Student: The target is a bacterial Activator of Hsp90 ATPase homologue 1/2-like C-terminal domain-containing protein.

Target sequence: MNETKTTELTVKRTIPATPAQVYDAWLDHKSPGSPWHGTARAIVNPVVDGLFYHSVDHAGRSWAHYGRFVALEPAKRIQHTLMSEATRGLESVVTVTLEARGSDTEVTLRHTNVPDDELGRMHAEGWGYVLGAIAERFAKR

Starting nanobody, numbered sequentially along the chain: EVQLVESGGGLVQAGESLRLSCAASGSIADFSIVGWYRQPPGKQREGVAAIFKFMFIYYAESVKGRFAISKANAKNTVYLQMNSLRPEDTAVYYCKVKLKDVDYWGQGTQVTVSS

Predicted starting complex, target first:
């Protein structure tokens, strides 16, 4: 019996932008700060039940990432699945929650149903980089 | 247990290129993450580029299209090719790797870009 143990990851970041700005930046794959911006062959249909796909080339291979949007609540919450070789046949789920903090946004990203191995757990650092990119975009004068 | 030595830093003029190297002890094929960070003068350390094993390559927005991270497993070395350098790229550049959920950092190499 092949049972994959799973874990839950949480990453938080305060971003100097409004919840609406962060929400829009996340979903616009053609704008800097989107998690799929600058990736190869990106296809993103940001509606509930819409699909996305993108790939990254390295180590002589192309690494596919794909999923489906589950919830889209403007300026509040984005939820989508995420599948790749690192999810090992599981349908993992990413939930991004946006809370206003004055003129800033506190972003909480939860990634659930992730394999509980080194490749699964490293997604937390990857999301830290993604949130850092959005923060960098908005920190400029 | 993992030792990292950066090299290739220096003083260059804007528009020029540099290639940073990070030599690692042990086999870099086992690292789940290999990456480059930088600390500009008077600022916090920031991520520049990283290879996530079997997943993706990250680049900071400020360096996309100009910098390229790579690795040569046979040489146990991680590289950062930095093209079209700008004065704002001036920083101490650090190599970082992750093995078995533990981060290891190099000592840093200075890159200074004059206008």
């Amino acid at each position: 019996m092949n049972e994959t143990k799973t874990t839950e990851l949480t990453v938080k970041r305060t971003i100097p932008a409004t919840p609406a700005q962060v929400y829009d930046a996340w979903l616009d794959h053609k704008s800097p700060g989107s998690p799929w911006h600058g990736t190869a062959r990106a296809i993103v249909n940001p509606v509930v039940d819409g699909l996305f796909y993108h790939s990254v080339d390295h180590a002589g291979r192309s690494w596919a990432h794909y999923g489906r949007f589950v919830a889209l609540e403007p300026a509040k919450r984005i939820q989508h699945t995420l599948m790749s070789e690192a999810t090992r046949g599981l349908e993992s789920v990413v939930t991004v929650t946006l809370e206003a903090r004055g003129s800033d946004t506190e972003v909480t990203l939860r990634h659930t149903n992730v394999p509980d191995d080194e490749l699964g757990r490293m997604h937390a650092e990857g999301w830290g980089y993604v949130l850092g990119a959005i923060a960098e975009r908005f920190a400029k004068r | 247990e993992v030792q990292l030595v950066e090299s290739g830093g220096g003083l260059v003029q804007a528009g020029e290129s540099l290639r940073l190297s990070c030599a690692a002890s042990g086999s870099i094929a086992d690292f789940s993450i290999v990456g480059w960070y930088r600390q500009p003068p008077g600022k916090q350390r920031e991520g520049v580029a990283a290879i996530f094993k079997f997943m993706f390559i990250y680049y900071a927005e400020s360096v996309k299209g100009r910098f390229a991270i790579s690795k040569a497993n046979a040489k146990n070395t991680v590289y950062l090719q930095m093209n079209s350098l700008r004065p704002e790229d001036t920083a101490v550049y650090y190599c970082k790797v992750k093995l078995k959920d533990v981060d290891y950092w190099g000592q840093g190499t200075q890159v200074t870009v004059s206008s």

Tutor: Every structure and outcome here comes from prediction rather than measurement.

Student: Is threonine in place of the binder's Phe54 likely to make it stickier toward the target?

Tutor: Yes, likely stickier. Phe54, in the CDR2 loop, rests against the target's Trp63 and Leu119. Threonine keeps Trp63, gives up Leu119 and gains a backbone hydrogen bond with target His65. Binder Lys53 also gains one with target His58. A smaller, more polar side chain may let the loop settle better. This candidate becomes the parent sequence, on which further edits are made.

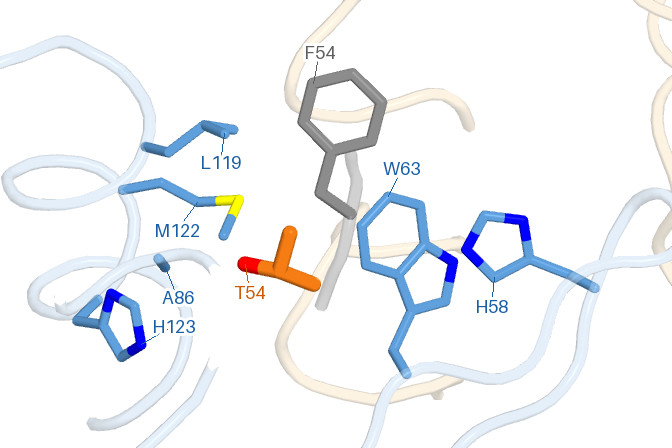
Threonine (orange) in place of binder Phe54 (gray), with target residues including His58, Trp63 and Leu119 in blue. The close-ups each come from a single predicted structure, whose polar contacts are dashed; the text follows the consensus of the predictions, so the two can differ.

Student: Evaluate tyrosine in place of Lys98: is the prediction a better binder, a worse one, or equivalent?

Tutor: A far worse binder, as predicted. Lys98, in CDR3, forms a salt bridge with the target's Glu125, which neutral tyrosine cannot do. Losing that charge pairing is a plausible cause, though the candidate cannot be placed reliably on the target, so its contacts are unknown.

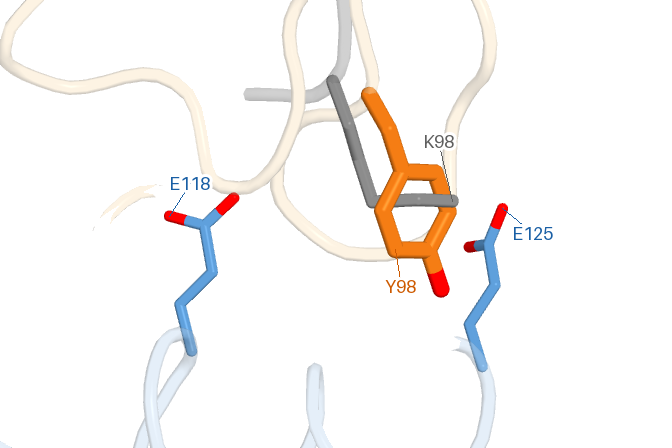
Tyrosine in place of binder Lys98, laid onto the parent sequence's pose, with target Glu118 and Glu125.

Student: Relative to the parent sequence, would isoleucine in place of Met55 be expected to raise or lower binding?

Tutor: Lower it, most likely, and by a lot. Met55, in CDR2, lies against the target's His123, Gly126 and Trp127. With isoleucine, no dependable bound arrangement emerges. Both are hydrophobic, but isoleucine is shorter and branches near the backbone, so it may lack the reach this patch needs.

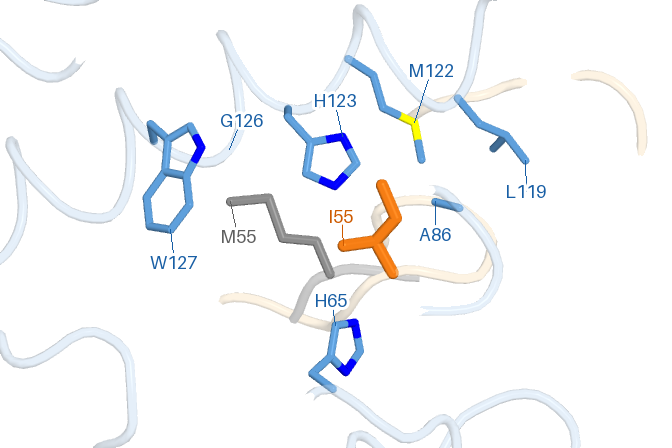
Isoleucine in place of binder Met55, with target residues including His123, Gly126 and Trp127.

Student: Tighter or looser predicted binding with asparagine in place of Tyr58?

Tutor: Neither, really. At this CDR2 position, both side chains touch the target's Tyr129, and the binder's framework residue Glu61 now meets target Glu136. That new contact might offset the loss of the aromatic ring. The parent sequence keeps Tyr58.

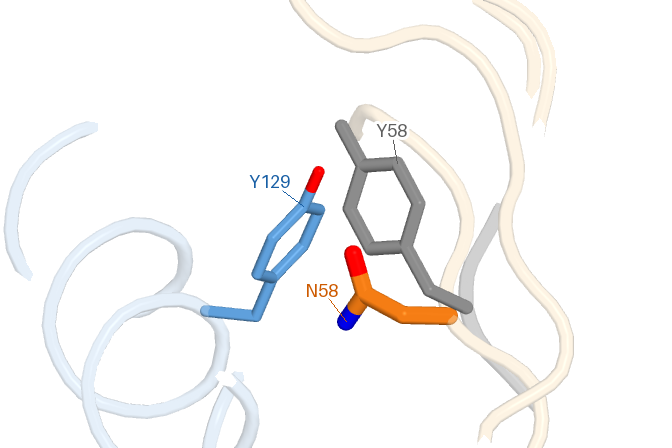
Asparagine in place of binder Tyr58, with target Tyr129.

Student: Is threonine in place of Phe52 likely to make the binder stickier?

Tutor: No, likely much less sticky. Phe52, in CDR2, covers Met122, Glu125, Gly126 and Tyr129 along a target helix. The candidate has no trustworthy pose to inspect, but a small polar side chain presumably leaves too much of that surface uncovered.

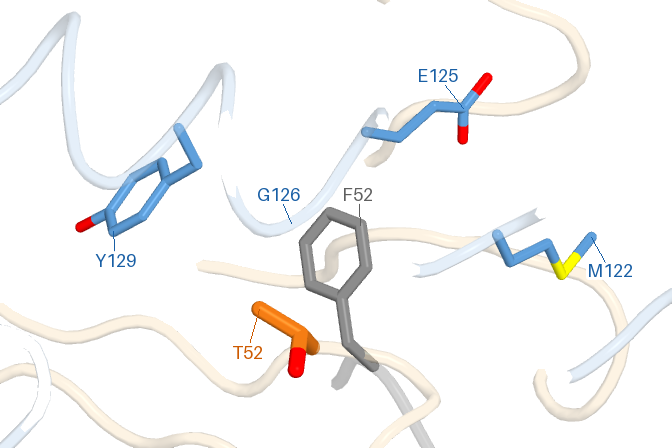
Threonine in place of binder Phe52, with target Met122, Glu125, Gly126 and Tyr129.

Student: Evaluate tryptophan in place of Met55: better, worse, or equivalent?

Tutor: A better binder, by prediction. Tryptophan keeps methionine's contacts with the target's His123, Gly126 and Trp127 and extends to His65 and Met122. Its broad, flat ring seems to fill this patch more completely, enough to outweigh the loss of the backbone hydrogen bond between binder Lys53 and target His58. Trp55 joins Thr54 in the parent sequence.

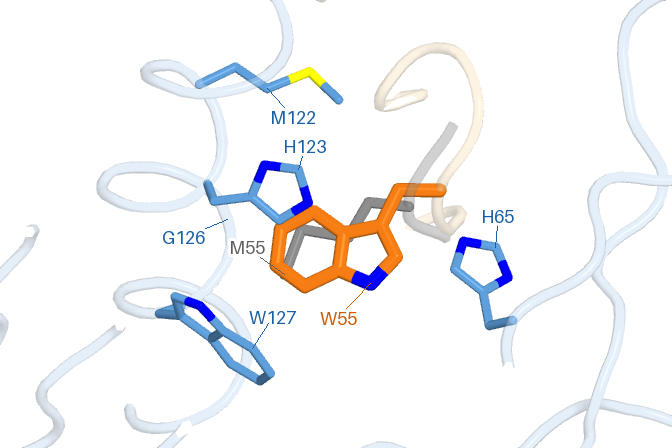
Tryptophan in place of binder Met55, with target His65, Met122, His123, Gly126 and Trp127.

Student: Would leucine in place of Phe52 be expected to raise or lower binding?

Tutor: Raise it, most likely. Leucine still touches the target's Met122 and Tyr129, but gives up Glu125, Gly126 and a backbone hydrogen bond with His58. Binder Trp55 also loses touch with target Met122. In exchange, the binder's Ala50 and Phe56 come against target Tyr129. Leucine may supply enough hydrophobic surface while leaving room for its neighbors to close in. It is carried forward with Thr54 and Trp55.

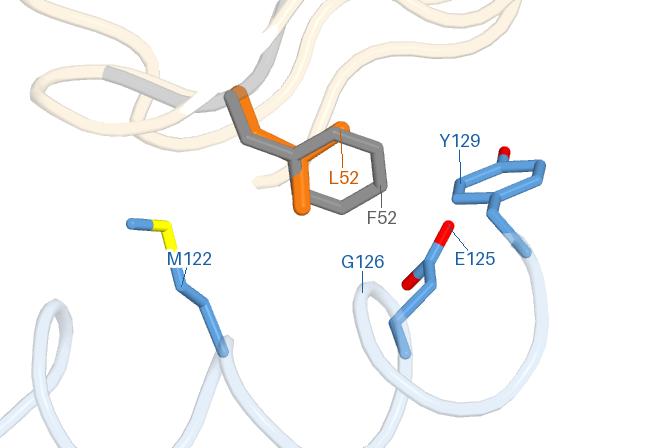
Leucine in place of binder Phe52, with target Met122, Glu125, Gly126 and Tyr129.

Student: Tighter or looser binding with isoleucine in place of Trp55?

Tutor: Looser, in the prediction. Isoleucine keeps the target's His65 and His123 but trades Gly126 and Trp127 for Leu119 and Met122. The binder's Ser32, Leu52 and Lys53 pick up contacts along the helix, while its Lys100 loses a backbone hydrogen bond with target Glu118. Methionine and tryptophan both reach target Gly126 and Trp127, and both fare better than isoleucine, which suggests that this reach matters. Trp55 stays.

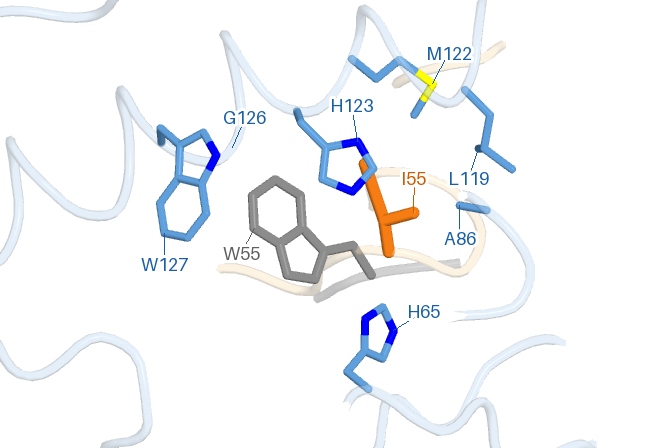
Isoleucine in place of binder Trp55, with target residues including Leu119, Met122, Gly126 and Trp127.

Student: Is arginine in place of Ile33 likely to make the binder stickier?

Tutor: No, likely far less sticky. Ile33, in CDR1, sits against the target's Met122 and Glu125. Arginine loses Met122 and forms a salt bridge with Glu125, but the binder's Lys96 and Lys98 lose theirs to that same glutamate. Binder Asp101 also ends up against the like-charged target Glu118. The new charge appears to displace a good arrangement instead of adding to it.

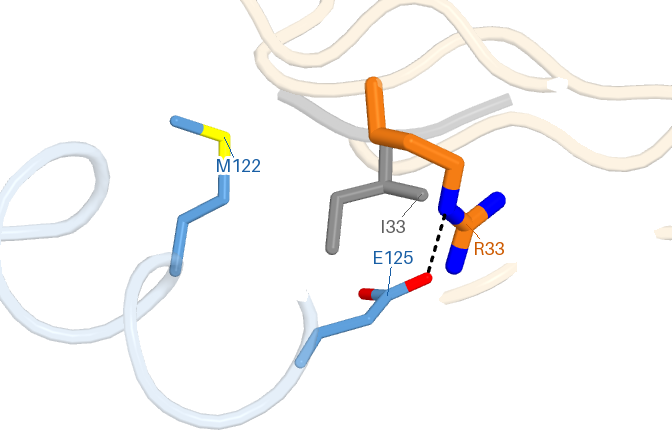
Arginine in place of binder Ile33, with target Met122 and Glu125.

Student: How does serine in place of Leu52 come out: better, worse, or equivalent?

Tutor: A much worse predicted binder. Serine keeps the target's Met122 and gains a backbone hydrogen bond with His58, but no longer reaches Tyr129. Other contacts shift too: binder Thr54 moves its backbone hydrogen bond from target His65 to Trp63, and binder Ser32 loses its hydrogen bond to target Glu118. As with threonine here, the likely problem is too little hydrophobic bulk.

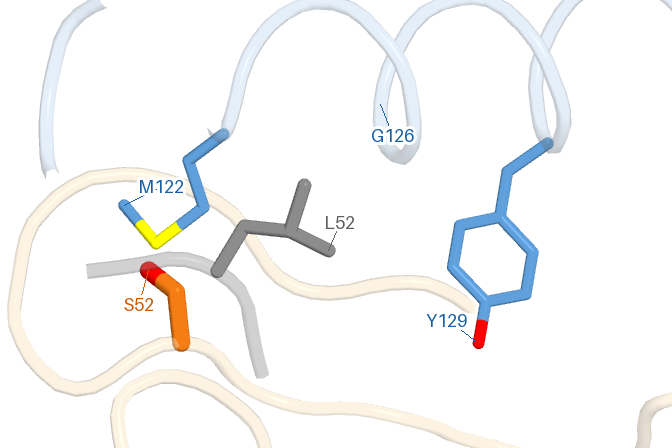
Serine in place of binder Leu52, with target Met122, Gly126 and Tyr129.

Student: Relative to the parent sequence, would tryptophan in place of Leu52 raise or lower expected binding?

Tutor: Lower it sharply, most likely. Leucine fits against the target's Met122 and Tyr129, whereas this candidate finds no convincing way to sit on the target. The large ring probably crowds the site. Taken together, the edits at position 52 suggest a preference for a medium-sized hydrophobic side chain.

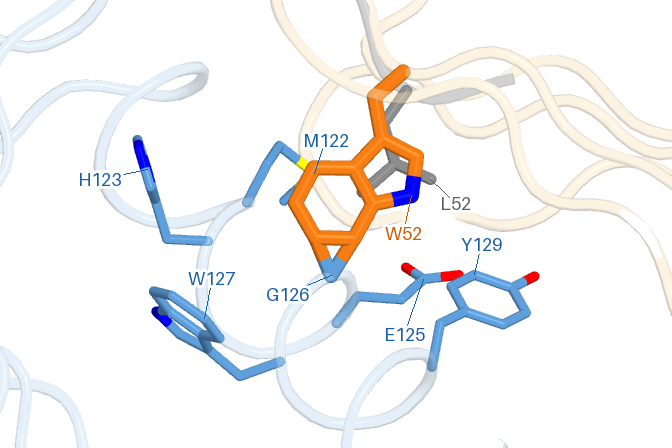
Tryptophan in place of binder Leu52, with target residues including Met122, Gly126 and Tyr129.

Student: Tighter or looser with lysine in place of Tyr58?

Tutor: Predicted to be far looser. Tyr58 lies against the target's Tyr129, and with lysine the complex is too uncertain to read contacts from. A flexible, charged side chain may be a poor partner for that ring. The acidic target Glu136 is in the vicinity, but nothing shows that lysine pairs with it.

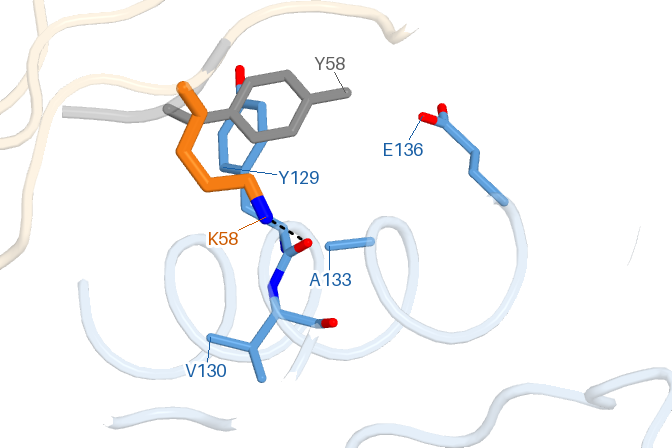
Lysine in place of binder Tyr58, with target Tyr129, Val130, Ala133 and Glu136.

Student: Is isoleucine in place of Thr54 likely to make the binder stickier?

Tutor: No, likely less sticky. Isoleucine keeps both the contact with target Trp63 and the backbone hydrogen bond with His65, so that bond alone cannot explain threonine's advantage. It also touches target Glu85, and binder Ser32 gains target Met122. Since phenylalanine also trails threonine, this spot may prefer something small and polar to a larger hydrophobic group. Thr54 stays.

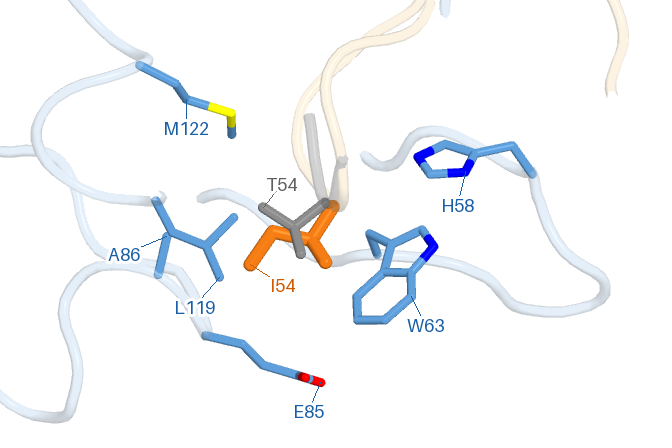
Isoleucine in place of binder Thr54, with target residues including Trp63, Glu85 and Leu119.

Student: Evaluate histidine in place of Ser32: better binder, worse binder, or equivalent?

Tutor: Worse, according to the prediction. Ser32, in CDR1, touches the target's Glu118 and hydrogen-bonds to it. Histidine keeps the contact but loses the bond, and both it and binder Thr54 now meet target Leu119. The extra contact apparently does not make up for a well-placed hydrogen bond.

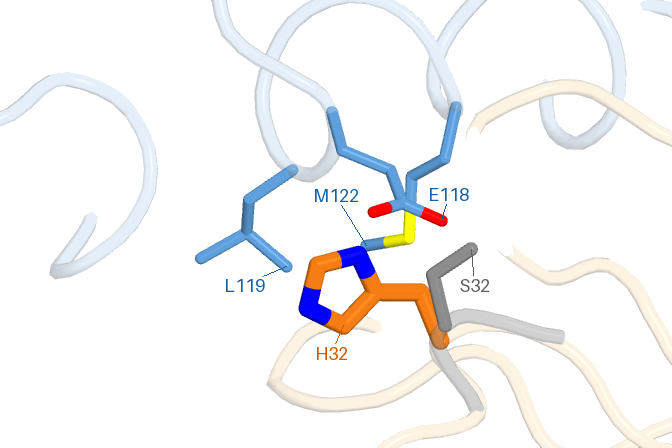
Histidine in place of binder Ser32, with target Glu118, Leu119 and Met122.

Student: Would serine in place of Tyr58 be expected to raise or lower binding?

Tutor: Lower it greatly, most likely. Serine touches the target's Tyr129 just as tyrosine does, so the contacts do not explain the drop. It may offer too little surface, although the fairly small asparagine is tolerated in an earlier parent sequence.

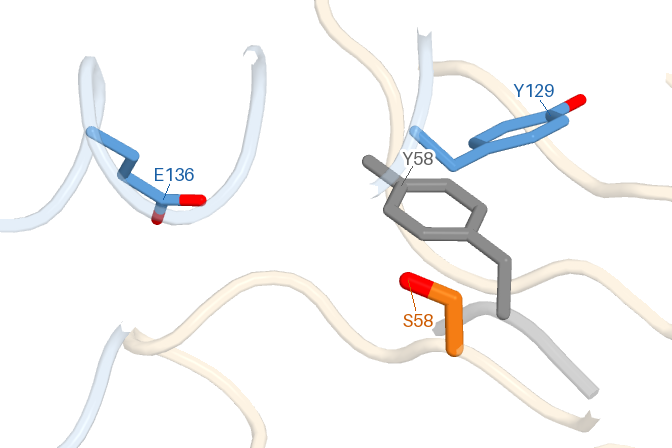
Serine in place of binder Tyr58, with target Tyr129 and Glu136.

Student: Tighter or looser with glutamate in place of Lys53?

Tutor: Looser, as modelled. Either side chain at this CDR2 position rests on the target's Leu119, so the contacts offer no clear cause. One possibility is that a negative charge is unwelcome near a target helix carrying Glu118 and Glu125. Lys53 stays.

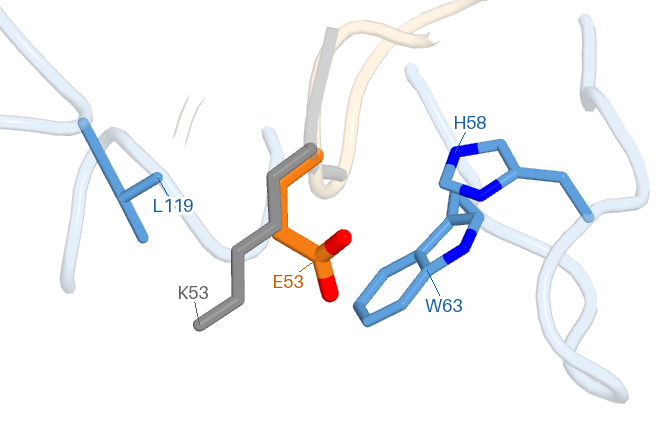
Glutamate in place of binder Lys53, with target His58, Trp63 and Leu119.

Student: Which candidate is best overall?

Tutor: The one with threonine in place of Phe54, tryptophan in place of Met55 and leucine in place of Phe52. It is predicted to bind far better than the starting nanobody, and its interface is modelled with confidence.

Its sequence: EVQLVESGGGLVQAGESLRLSCAASGSIADFSIVGWYRQPPGKQREGVAAILKTWFIYYAESVKGRFAISKANAKNTVYLQMNSLRPEDTAVYYCKVKLKDVDYWGQGTQVTVSS

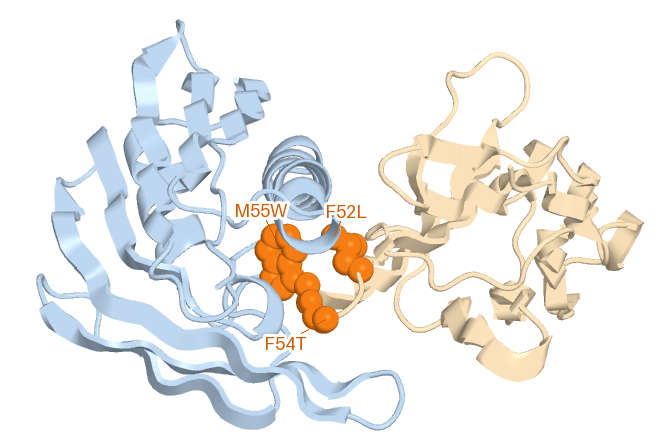
The whole final complex, with the target pale blue, the binder pale orange and the changed side chains Leu52, Thr54 and Trp55 as orange spheres.

Student: What does this target want from a binder?

Tutor: The predictions favor a closely fitted CDR2. At binder position 52 they favor a medium-sized hydrophobic residue, leucine, against the target's Met122 and Tyr129. At 55 they favor a broad ring, tryptophan, spanning target His65, His123, Gly126 and Trp127. At 54 they favor small, polar threonine beside target Trp63. The binder's Tyr37, Ala50, Phe56 and Tyr58 also gather around target Tyr129.

They also favor keeping the polar contacts: binder Ser32 hydrogen-bonded to target Glu118, and binder Lys96 and Lys98 paired with target Glu125, with hydrophobic Ile33 of the binder alongside. Binder Asp101 pairs with target Arg121 as well, though no edit tests that directly.

They disfavor small polar residues or tryptophan at 52, isoleucine at 55, larger hydrophobic residues at 54, histidine at 32, and lysine or serine at 58. They also weigh against reversing the charge at 53, removing it at 98, or adding a competing one at 33, where a new salt bridge comes at the cost of those already in place.